Sequence variants of a minibinder against a MobA-like NTP transferase domain

The target was a MobA-like NTP transferase domain-containing protein from Bacillales.

Target sequence: MKITGLYLAAGHSLRMGMNKLSLPFGDHLLGMWALEKAIHSQLDEIIIISNQVNALPYKTAEDEICMVTMIEGEGPNQSDSIKAGLDKAIEYQSDAIMILLADQPFISTKIINQLINIYKQDHTRSFVAPLMDESMRPPILLSKTLFKDLYKLEGDQGAKQILMEKRQEGVLVPFLDRKIFVDIDTIDEYLFWTQNIQSMSLEESNE

Starting binder sequence: NRELYNRAGELFREAYQAESKDEKREALRQAAEVLAELAETEEERAVVEQLFRVLDYEDFPERFAALFIRYLQLMKERMQ

Predicted starting complex, target first:
């Protein structure tokens, strides 16, 4: 079974025109935190979708097992990035994809692996998604049986739109810690969380 | 200026990729020069002066990041 991560890193700007993913955030750039966790996860491959080839400074480590490929998205919308990554995942003969957002710096390898392990236990389920505050949150794992539905996405819609009508076909994994799924969209959010990430980097090493 | 903002992002990526402290320090020094071009108030310029000074510290990446946060706060306040 081959599970490919789609790391969505395109079209992210703060109000002042800065690419938020390239801003300092603790010991990394904002867009690198979740990527590092995904690289060290059980994902077999990662496709980074960005609006510029050099938007994320990924370097392949010599002892790294996970294959990482960077591609450009073909449009301004999240659905365009998902479709571009999905085309590549199909070319790679992926059995499932996991959609990850580059602006969610607190996603951990443990959460990624938890979702993968749940999917591996029962392949008859078409997706596995975190549930927090009654809402599905990325990262979301989707079986190839849903790939045709993903091509129907339009505009800024993500996988959640399709999956709400299919709740009985997947697994929703409850979470209570809102910090895990924080996405950084505004300068106020960046300013608040960047102070907290300096104190929080030790928490991931302790579990 | 969007070109200046893009250049700052490139320099932060270069600093992140740097293989030595000297390369990282030089990339951040150039980023501070870009932030100096973007600065419009005395307060912003004072933070830029501090950005250059902290590059001599052993823990300059952390100090630079803290000052950059302050610089962004000042820019946000000015643009409201």
């Amino acid at each position: 079974m081959k599970i490919t991560g789609l790391y969505l890193a395109a079209g992210h700007s703060l109000r002042m025109g800065m690419n938020k993913l390239s801003l300092p955030f603790g010991d990394h750039l904002l867009g690198m935190w979740a990527l590092e966790k995904a690289i060290h996860s059980q994902l077999d491959e990662i496709i980074i979708i960005s609006n510029q080839v050099n938007a994320l400074p990924y370097k392949t480590a010599e002892d790294e097992i996970c294959m990482v490929t960077m591609i450009e998205g073909e449009g301004p919308n999240q659905s365009d990035s998902i479709k571009a990554g999905l085309d590549k995942a199909i070319e790679y003969q992926s059995d499932a994809i996991m959609i990850l957002l580059a602006d969610q710096p607190f996603i951990s390898t443990k959460i990624i692996n938890q979702l993968i392990n749940i999917y591996k236990q029962d392949h008859t389920r078409s997706f596995v998604a975190p549930l927090m505050d009654e809402s599905m949150r990325p990262p979301i794992l989707l079986s190839k049986t849903l790939f045709k539905d993903l091509y129907k996405l339009e505009g800024d819609q993500g996988a959640k739109q399709i999956l709400m009508e299919k709740r009985q076909e997947g697994v929703l994994v409850p979470f209570l810690d809102r910090k895990i799924f924080v996405d950084i969209d505004t300068i106020d959010e960046y300013l608040f969380w960047t102070q907290n990430i300096q104190s929080m980097s030790l928490e991931e090493s302790n579990e | 200026n969007r070109e200046l903002y893009n250049r700052a992002g490139e320099l932060f990526r270069e600093a992140y990729q740097a293989e030595s402290k000297d390369e990282k320090r030089e990339a951040l020094r150039q980023a501070a020069e870009v932030l100096a071009e973007l600065a419009e108030t005395e307060e912003e310029r004072a933070v830029v002066e501090q950005l250059f000074r902290v590059l001599d510290y052993e823990d300059f990446p952390e100090r630079f990041a803290a000052l950059f946060i302050r610089y962004l706060q000042l820019m946000k306040e000015r643009m409201q």

All structures and effects on binding described here were predicted by computation, and none was measured in the laboratory.

The first mutant carried A65Q in helix 4 of the binder, where the alanine had no consistent contact with the target. Predicted binding was much stronger than for the starting design. The glutamine lay against target P24 and formed a hydrogen bond to the backbone of target G26, while binder R13 gained hydrogen bonds to the backbone of target V53 and A55. The longer side chain probably bridged a gap to the target loop that alanine could not span. This mutant became the baseline, the design on which further mutations were made and judged.

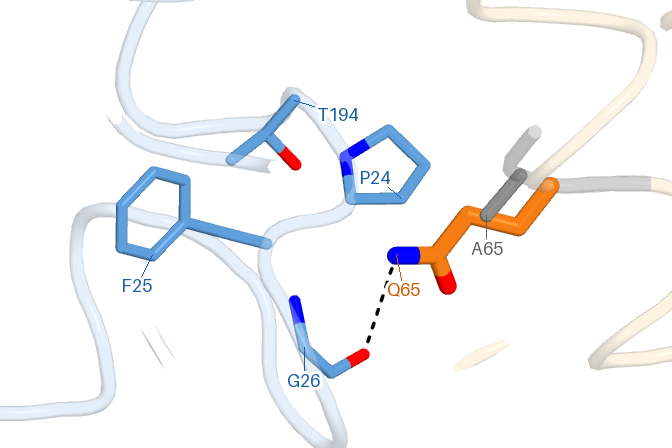
A65Q is shown with the old side chain in gray, the new one in orange, and target P24, F25, G26 and T194 in blue. Here and below, any dashes link polar atoms that lie close in one sampled model; some don't hold up in repeat predictions, and the text doesn't count them.

In helix 1 of the binder, Q17V replaced a glutamine that rested against target P57. The mutation was predicted to be beneficial. Valine touched the same proline, and binder R13 lost its hydrogen bond to target A55, so the contacts alone did not explain the gain. A compact, nonpolar side chain may simply have suited the proline ring better than a flexible amide. Q17V joined A65Q in the baseline.

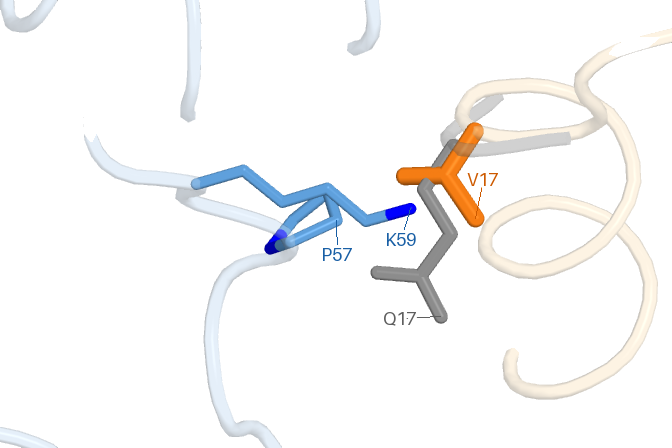
Q17V is shown beside target P57 and K59.

Q65A returned binder position 65 to alanine, removing the glutamine that reached target P24 and the backbone of G26. The calculation strongly disfavored it. Alanine only grazed P24 and made no hydrogen bond to G26, and a new salt bridge between binder E19 and target K59 did not make up the loss. The result supported the inference that this position needed enough reach to engage the loop, and Q65 was retained.

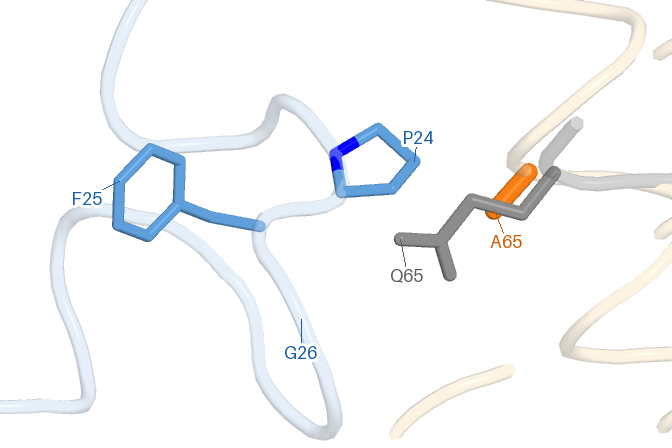
Q65A is shown with target P24, F25 and G26.

Y16A truncated a tyrosine in binder helix 1 that hydrogen-bonded to target H28 and nestled among target H28, L29, M32 and P57. It was predicted to weaken binding greatly. Of those partners, alanine kept only L29. Removing the ring and its hydroxyl probably left a largely nonpolar hollow unfilled, besides costing the hydrogen bond. The baseline was unchanged.

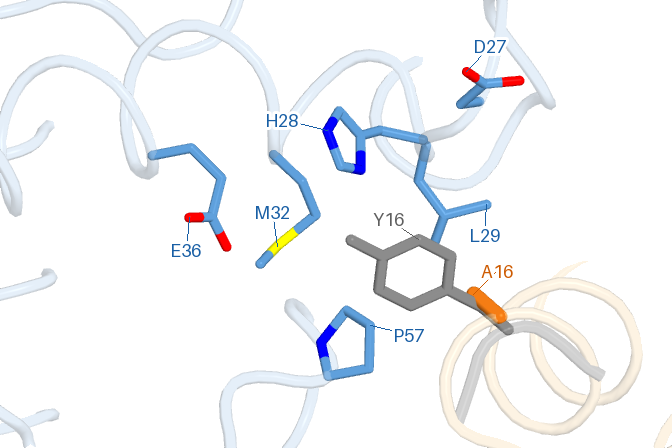
Y16A is shown among target residues including H28, L29, M32 and P57.

Y16E put an acidic side chain in place of the same tyrosine, facing target H28, L29, M32 and P57. Predicted binding was much weaker than for the baseline. Glutamate still hydrogen-bonded to H28 and touched L29 and P57, but it missed M32, and binder L72 lost contact with target I187. A hydrogen bond to H28 was evidently not sufficient, and a charged group was probably a poor substitute for a broad ring among these neighbors. Y16 stayed.

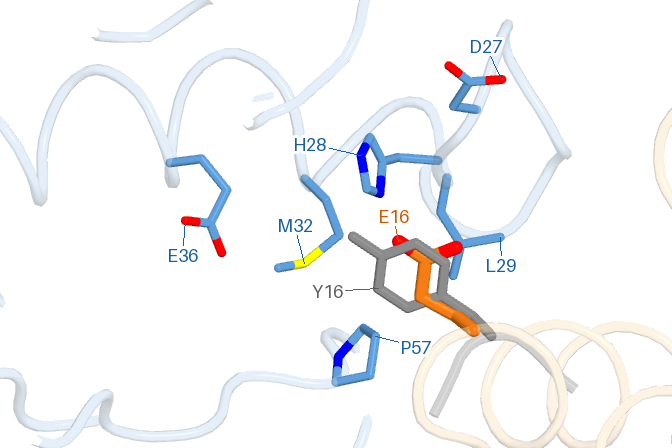
Y16E is shown with nearby target residues, including H28, L29, M32 and P57.

In binder helix 4, I69Q exchanged an isoleucine touching target T194 for a polar residue. The mutation was predicted to be neutral. Glutamine contacted target L191 and T194 and hydrogen-bonded to the latter, but the bond from binder Q65 to target G26 disappeared, as did the contact of binder L72 with target I187. The gains and losses may have offset each other, and the baseline kept I69.

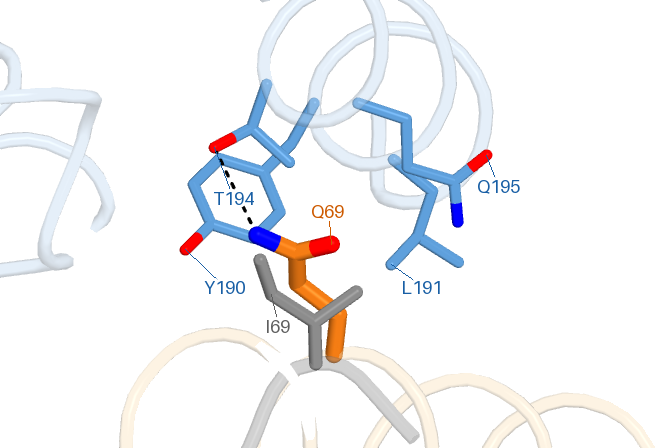
I69Q is shown against target Y190, L191, T194 and Q195.

A8L enlarged an alanine in binder helix 1 that had no regular partner on the target. It was predicted to strengthen binding. Leucine reached target M18, and other contacts appeared as well: binder L72 met target M18, binder M75 met target M16, and binder E19 formed a salt bridge with target K59. The added hydrocarbon probably helped complete a nonpolar cluster around the two target methionines. A8L was carried forward with A65Q and Q17V as the new baseline.

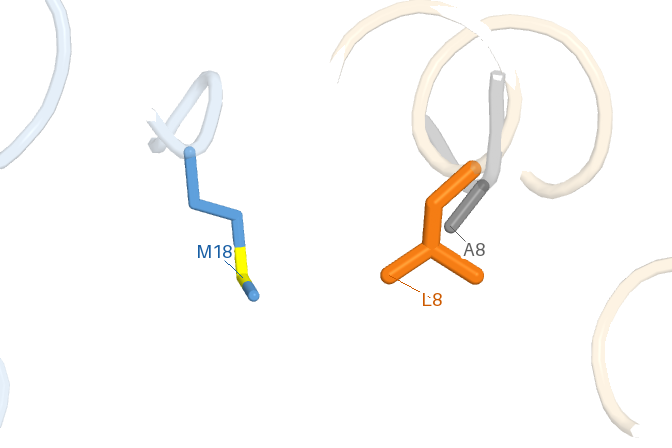
A8L is shown next to target M18.

Y16H placed a smaller aromatic ring where the binder's tyrosine touched target H28, L29, M32 and P57. The change was predicted to be deleterious. Histidine remained against H28 and L29 but lost the hydrogen bond and the contacts with M32 and P57, and the salt bridge from binder E19 to target K59 also vanished. Together with the alanine and glutamate mutants, this suggested that the site favored the combined length, breadth and polar tip of tyrosine, which was kept.

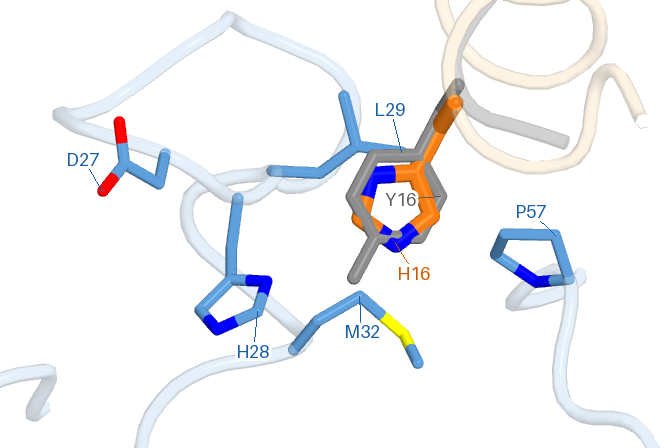
Y16H is shown with target D27, H28, L29, M32 and P57.

F68Y added a hydroxyl to a phenylalanine in binder helix 4 that lay against target L23 and P24. Predicted binding was weaker. Tyrosine preserved both contacts, but binder L8 no longer touched target M18. The hydroxyl may have been awkward to accommodate in these nonpolar surroundings, since burying such a group without a partner costs its interactions with water, and it may also have disturbed neighboring side chains. F68 remained in the baseline.

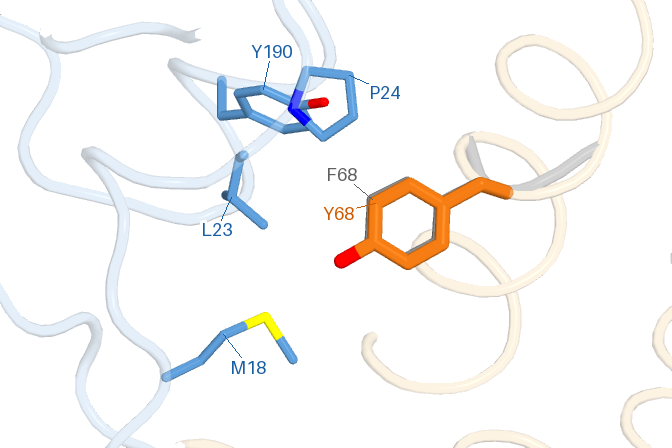
F68Y is shown among target M18, L23, P24 and Y190.

E19Y replaced a glutamate in a binder loop that formed a salt bridge with target K59. The calculation neither favored nor disfavored the mutant. Tyrosine found no lasting contact with the target, and binder Q65 lost its hydrogen bond to target G26. The salt bridge probably contributed little, as is common for charge pairs exposed to water. The result also suggested that the value of Q65 did not rest wholly on its hydrogen bond. The mutation was not adopted.

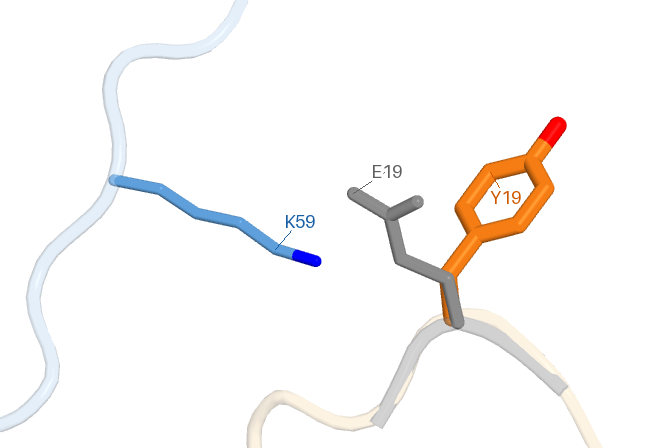
E19Y is shown with target K59.

Near the start of binder helix 1, Y5F removed the hydroxyl from a tyrosine lying along target M16, G17 and M18. Predicted binding was essentially unchanged. Phenylalanine touched both methionines but not G17; elsewhere, binder Q65 lost its bond to target G26 and binder L72 parted from target M18. The hydroxyl appeared dispensable as long as the methionines were covered, and the baseline kept Y5.

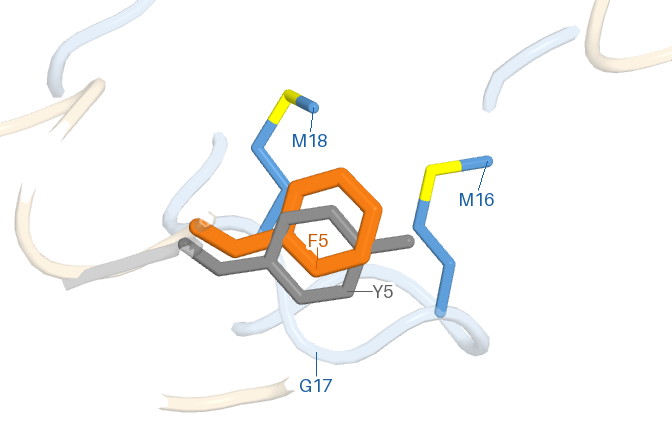
Y5F is shown alongside target M16, G17 and M18.

Q73E introduced a negative charge in binder helix 4, at a glutamine that contacted target L191. It was predicted to be neutral. The similarly shaped glutamate kept that contact and added a hydrogen bond to target Q195, while binder L72 lost contact with target M18. The new bond may have done little more than replace bonds to water. Q73 was left in place.

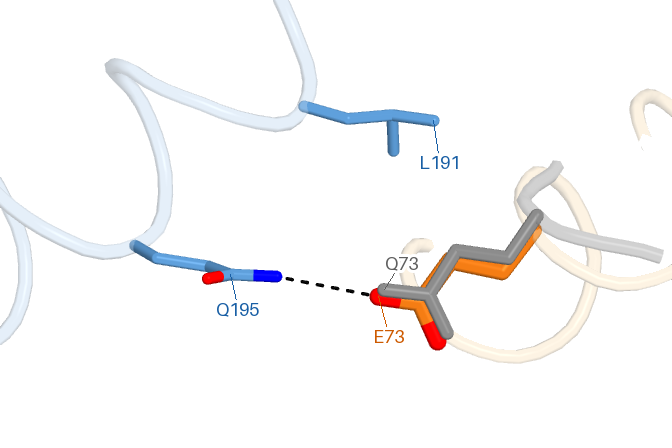
Q73E is shown beside target L191 and Q195.

Y5I substituted a branched aliphatic side chain for the binder ring that covered target M16, G17 and M18. Predicted binding stayed about level with the baseline. Isoleucine contacted both methionines, the backbone of binder V17 gained a hydrogen bond to target K59, and binder L72 lost target M18. Taken with Y5F, this implied that nonpolar contact at position 5 did not have to come from an aromatic ring. The baseline did not change.

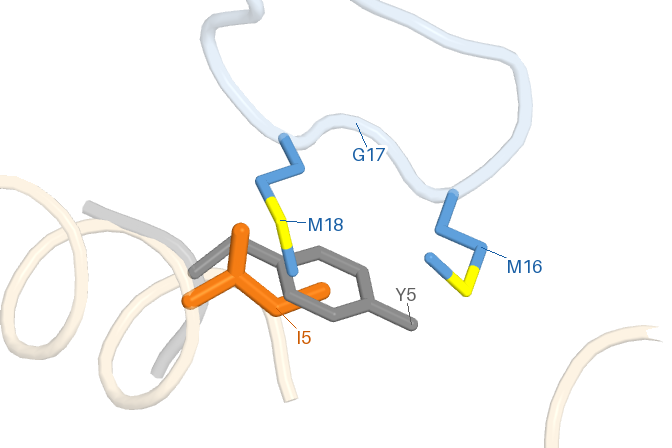
Y5I is shown with target M16, G17 and M18.

I69T put a smaller, polar residue in place of the isoleucine in binder helix 4 that touched target T194. The calculation showed no clear preference between them. Threonine contacted target L191 instead, and the links from binder Q65 to target G26 and from binder L72 to target I187 were lost. Because glutamine had also been tolerated, position 69 seemed to place few demands on size or polarity. Isoleucine was retained.

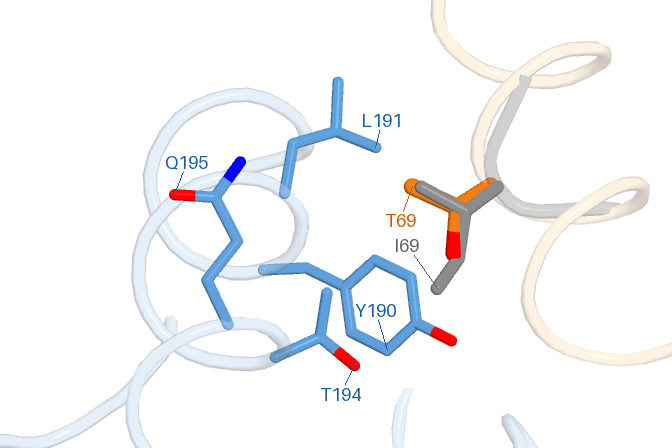
I69T is shown near target Y190, L191, T194 and Q195.

R13E reversed a charge in binder helix 1. The arginine lay against target L29 and P57 and hydrogen-bonded to target S22 and to the backbone of target V53 and A55. The mutation was predicted to be neutral. Glutamate gave up the backbone bonds but still touched L29 and P57, and it both contacted and hydrogen-bonded to S22. Neither the positive charge nor the backbone bonds therefore appeared essential. The baseline kept R13.

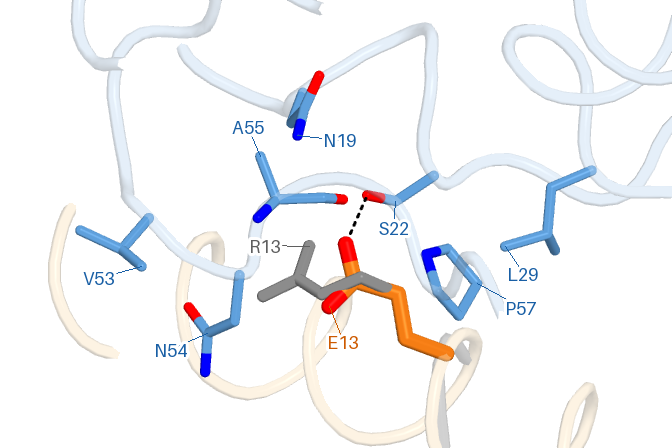
R13E is shown with target residues including S22, L29, V53, A55 and P57.

R13Q offered an uncharged amide in place of the same arginine and its contacts with target S22, L29, V53, A55 and P57. Predicted binding was about the same. Glutamine retained the hydrogen bonds to S22 and the A55 backbone and the contacts with L29 and P57, losing only V53. All three residues tried here could bond to S22 while touching L29 and P57, which may explain their equivalence. The mutation was not carried forward.

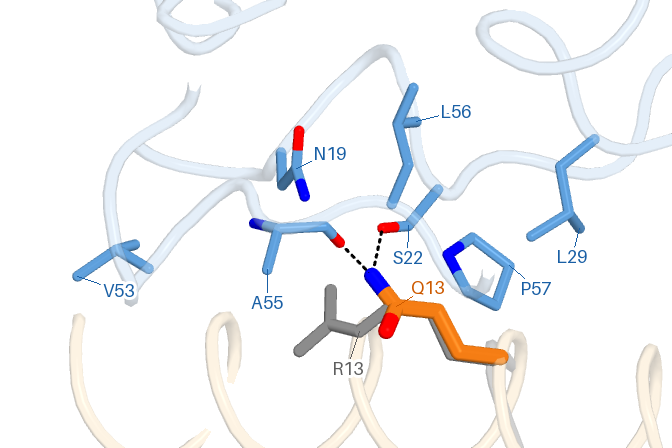
R13Q is shown amid target residues including S22, L29, V53, A55 and P57.

In binder helix 4, L72Y enlarged a leucine that sat among target M18, I187 and Y190. The mutant was disfavored by the calculation. Tyrosine kept Y190 but traded M18 and I187 for target L14, M16 and L23, while binder F12 gained a contact with target M18. Reaching new neighbors did not amount to a better fit, perhaps because the rigid ring and its hydroxyl suited this nonpolar space less well than leucine. L72 was retained.

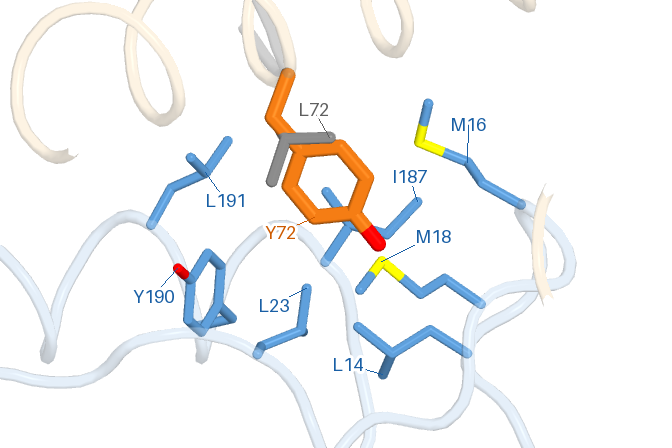
L72Y is shown with target residues including L14, M16, M18, L23, I187 and Y190.

The best design overall combined A8L, Q17V and A65Q. Its predicted binding was much stronger than that of the starting design, and its interface was modelled with confidence.

Final binder sequence: NRELYNRLGELFREAYVAESKDEKREALRQAAEVLAELAETEEERAVVEQLFRVLDYEDFPERFQALFIRYLQLMKERMQ

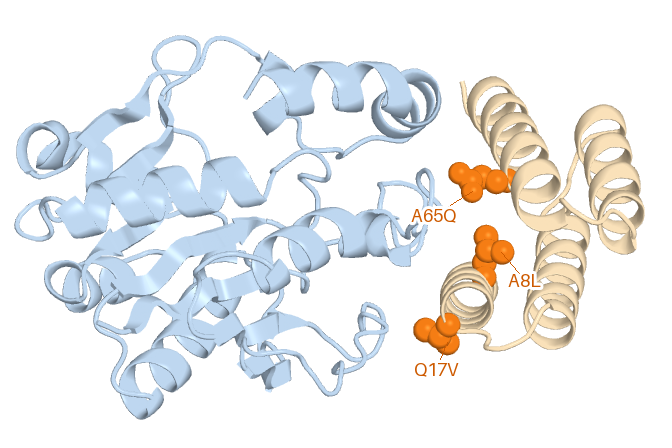
The final complex is shown with the target in pale blue, the binder in pale orange, and the side chains from A8L, Q17V and A65Q as orange spheres.

The predictions favored a binder whose helices 1 and 4 presented well-fitted nonpolar side chains together with a few polar groups. The largest effects came at binder positions 16 and 65. Position 16 called for tyrosine, spanning target H28, L29, M32 and P57, and position 65 did far better with glutamine, which reached target P24 and G26, than with alanine. Nonpolar residues were preferred at four further binder positions: leucine at 8 against target M18, valine at 17 against target P57, phenylalanine at 68 against target L23 and P24, and leucine at 72 among target M18, I187 and Y190.

Other binder positions allowed more freedom. Position 5 accepted aromatic or aliphatic cover for the target methionines, position 13 accepted long polar side chains regardless of charge, and the substitutions at 19, 69 and 73 made little predicted difference. Binder F12, M75, M79 and K76, the last forming a salt bridge with target D188, also lined the interface but were not varied. The calculations argued against shortening Q65, replacing Y16 with a smaller or acidic residue, or putting tyrosine at 68 or 72, and they gave no net reward for added hydrogen bonds to target T194 or Q195.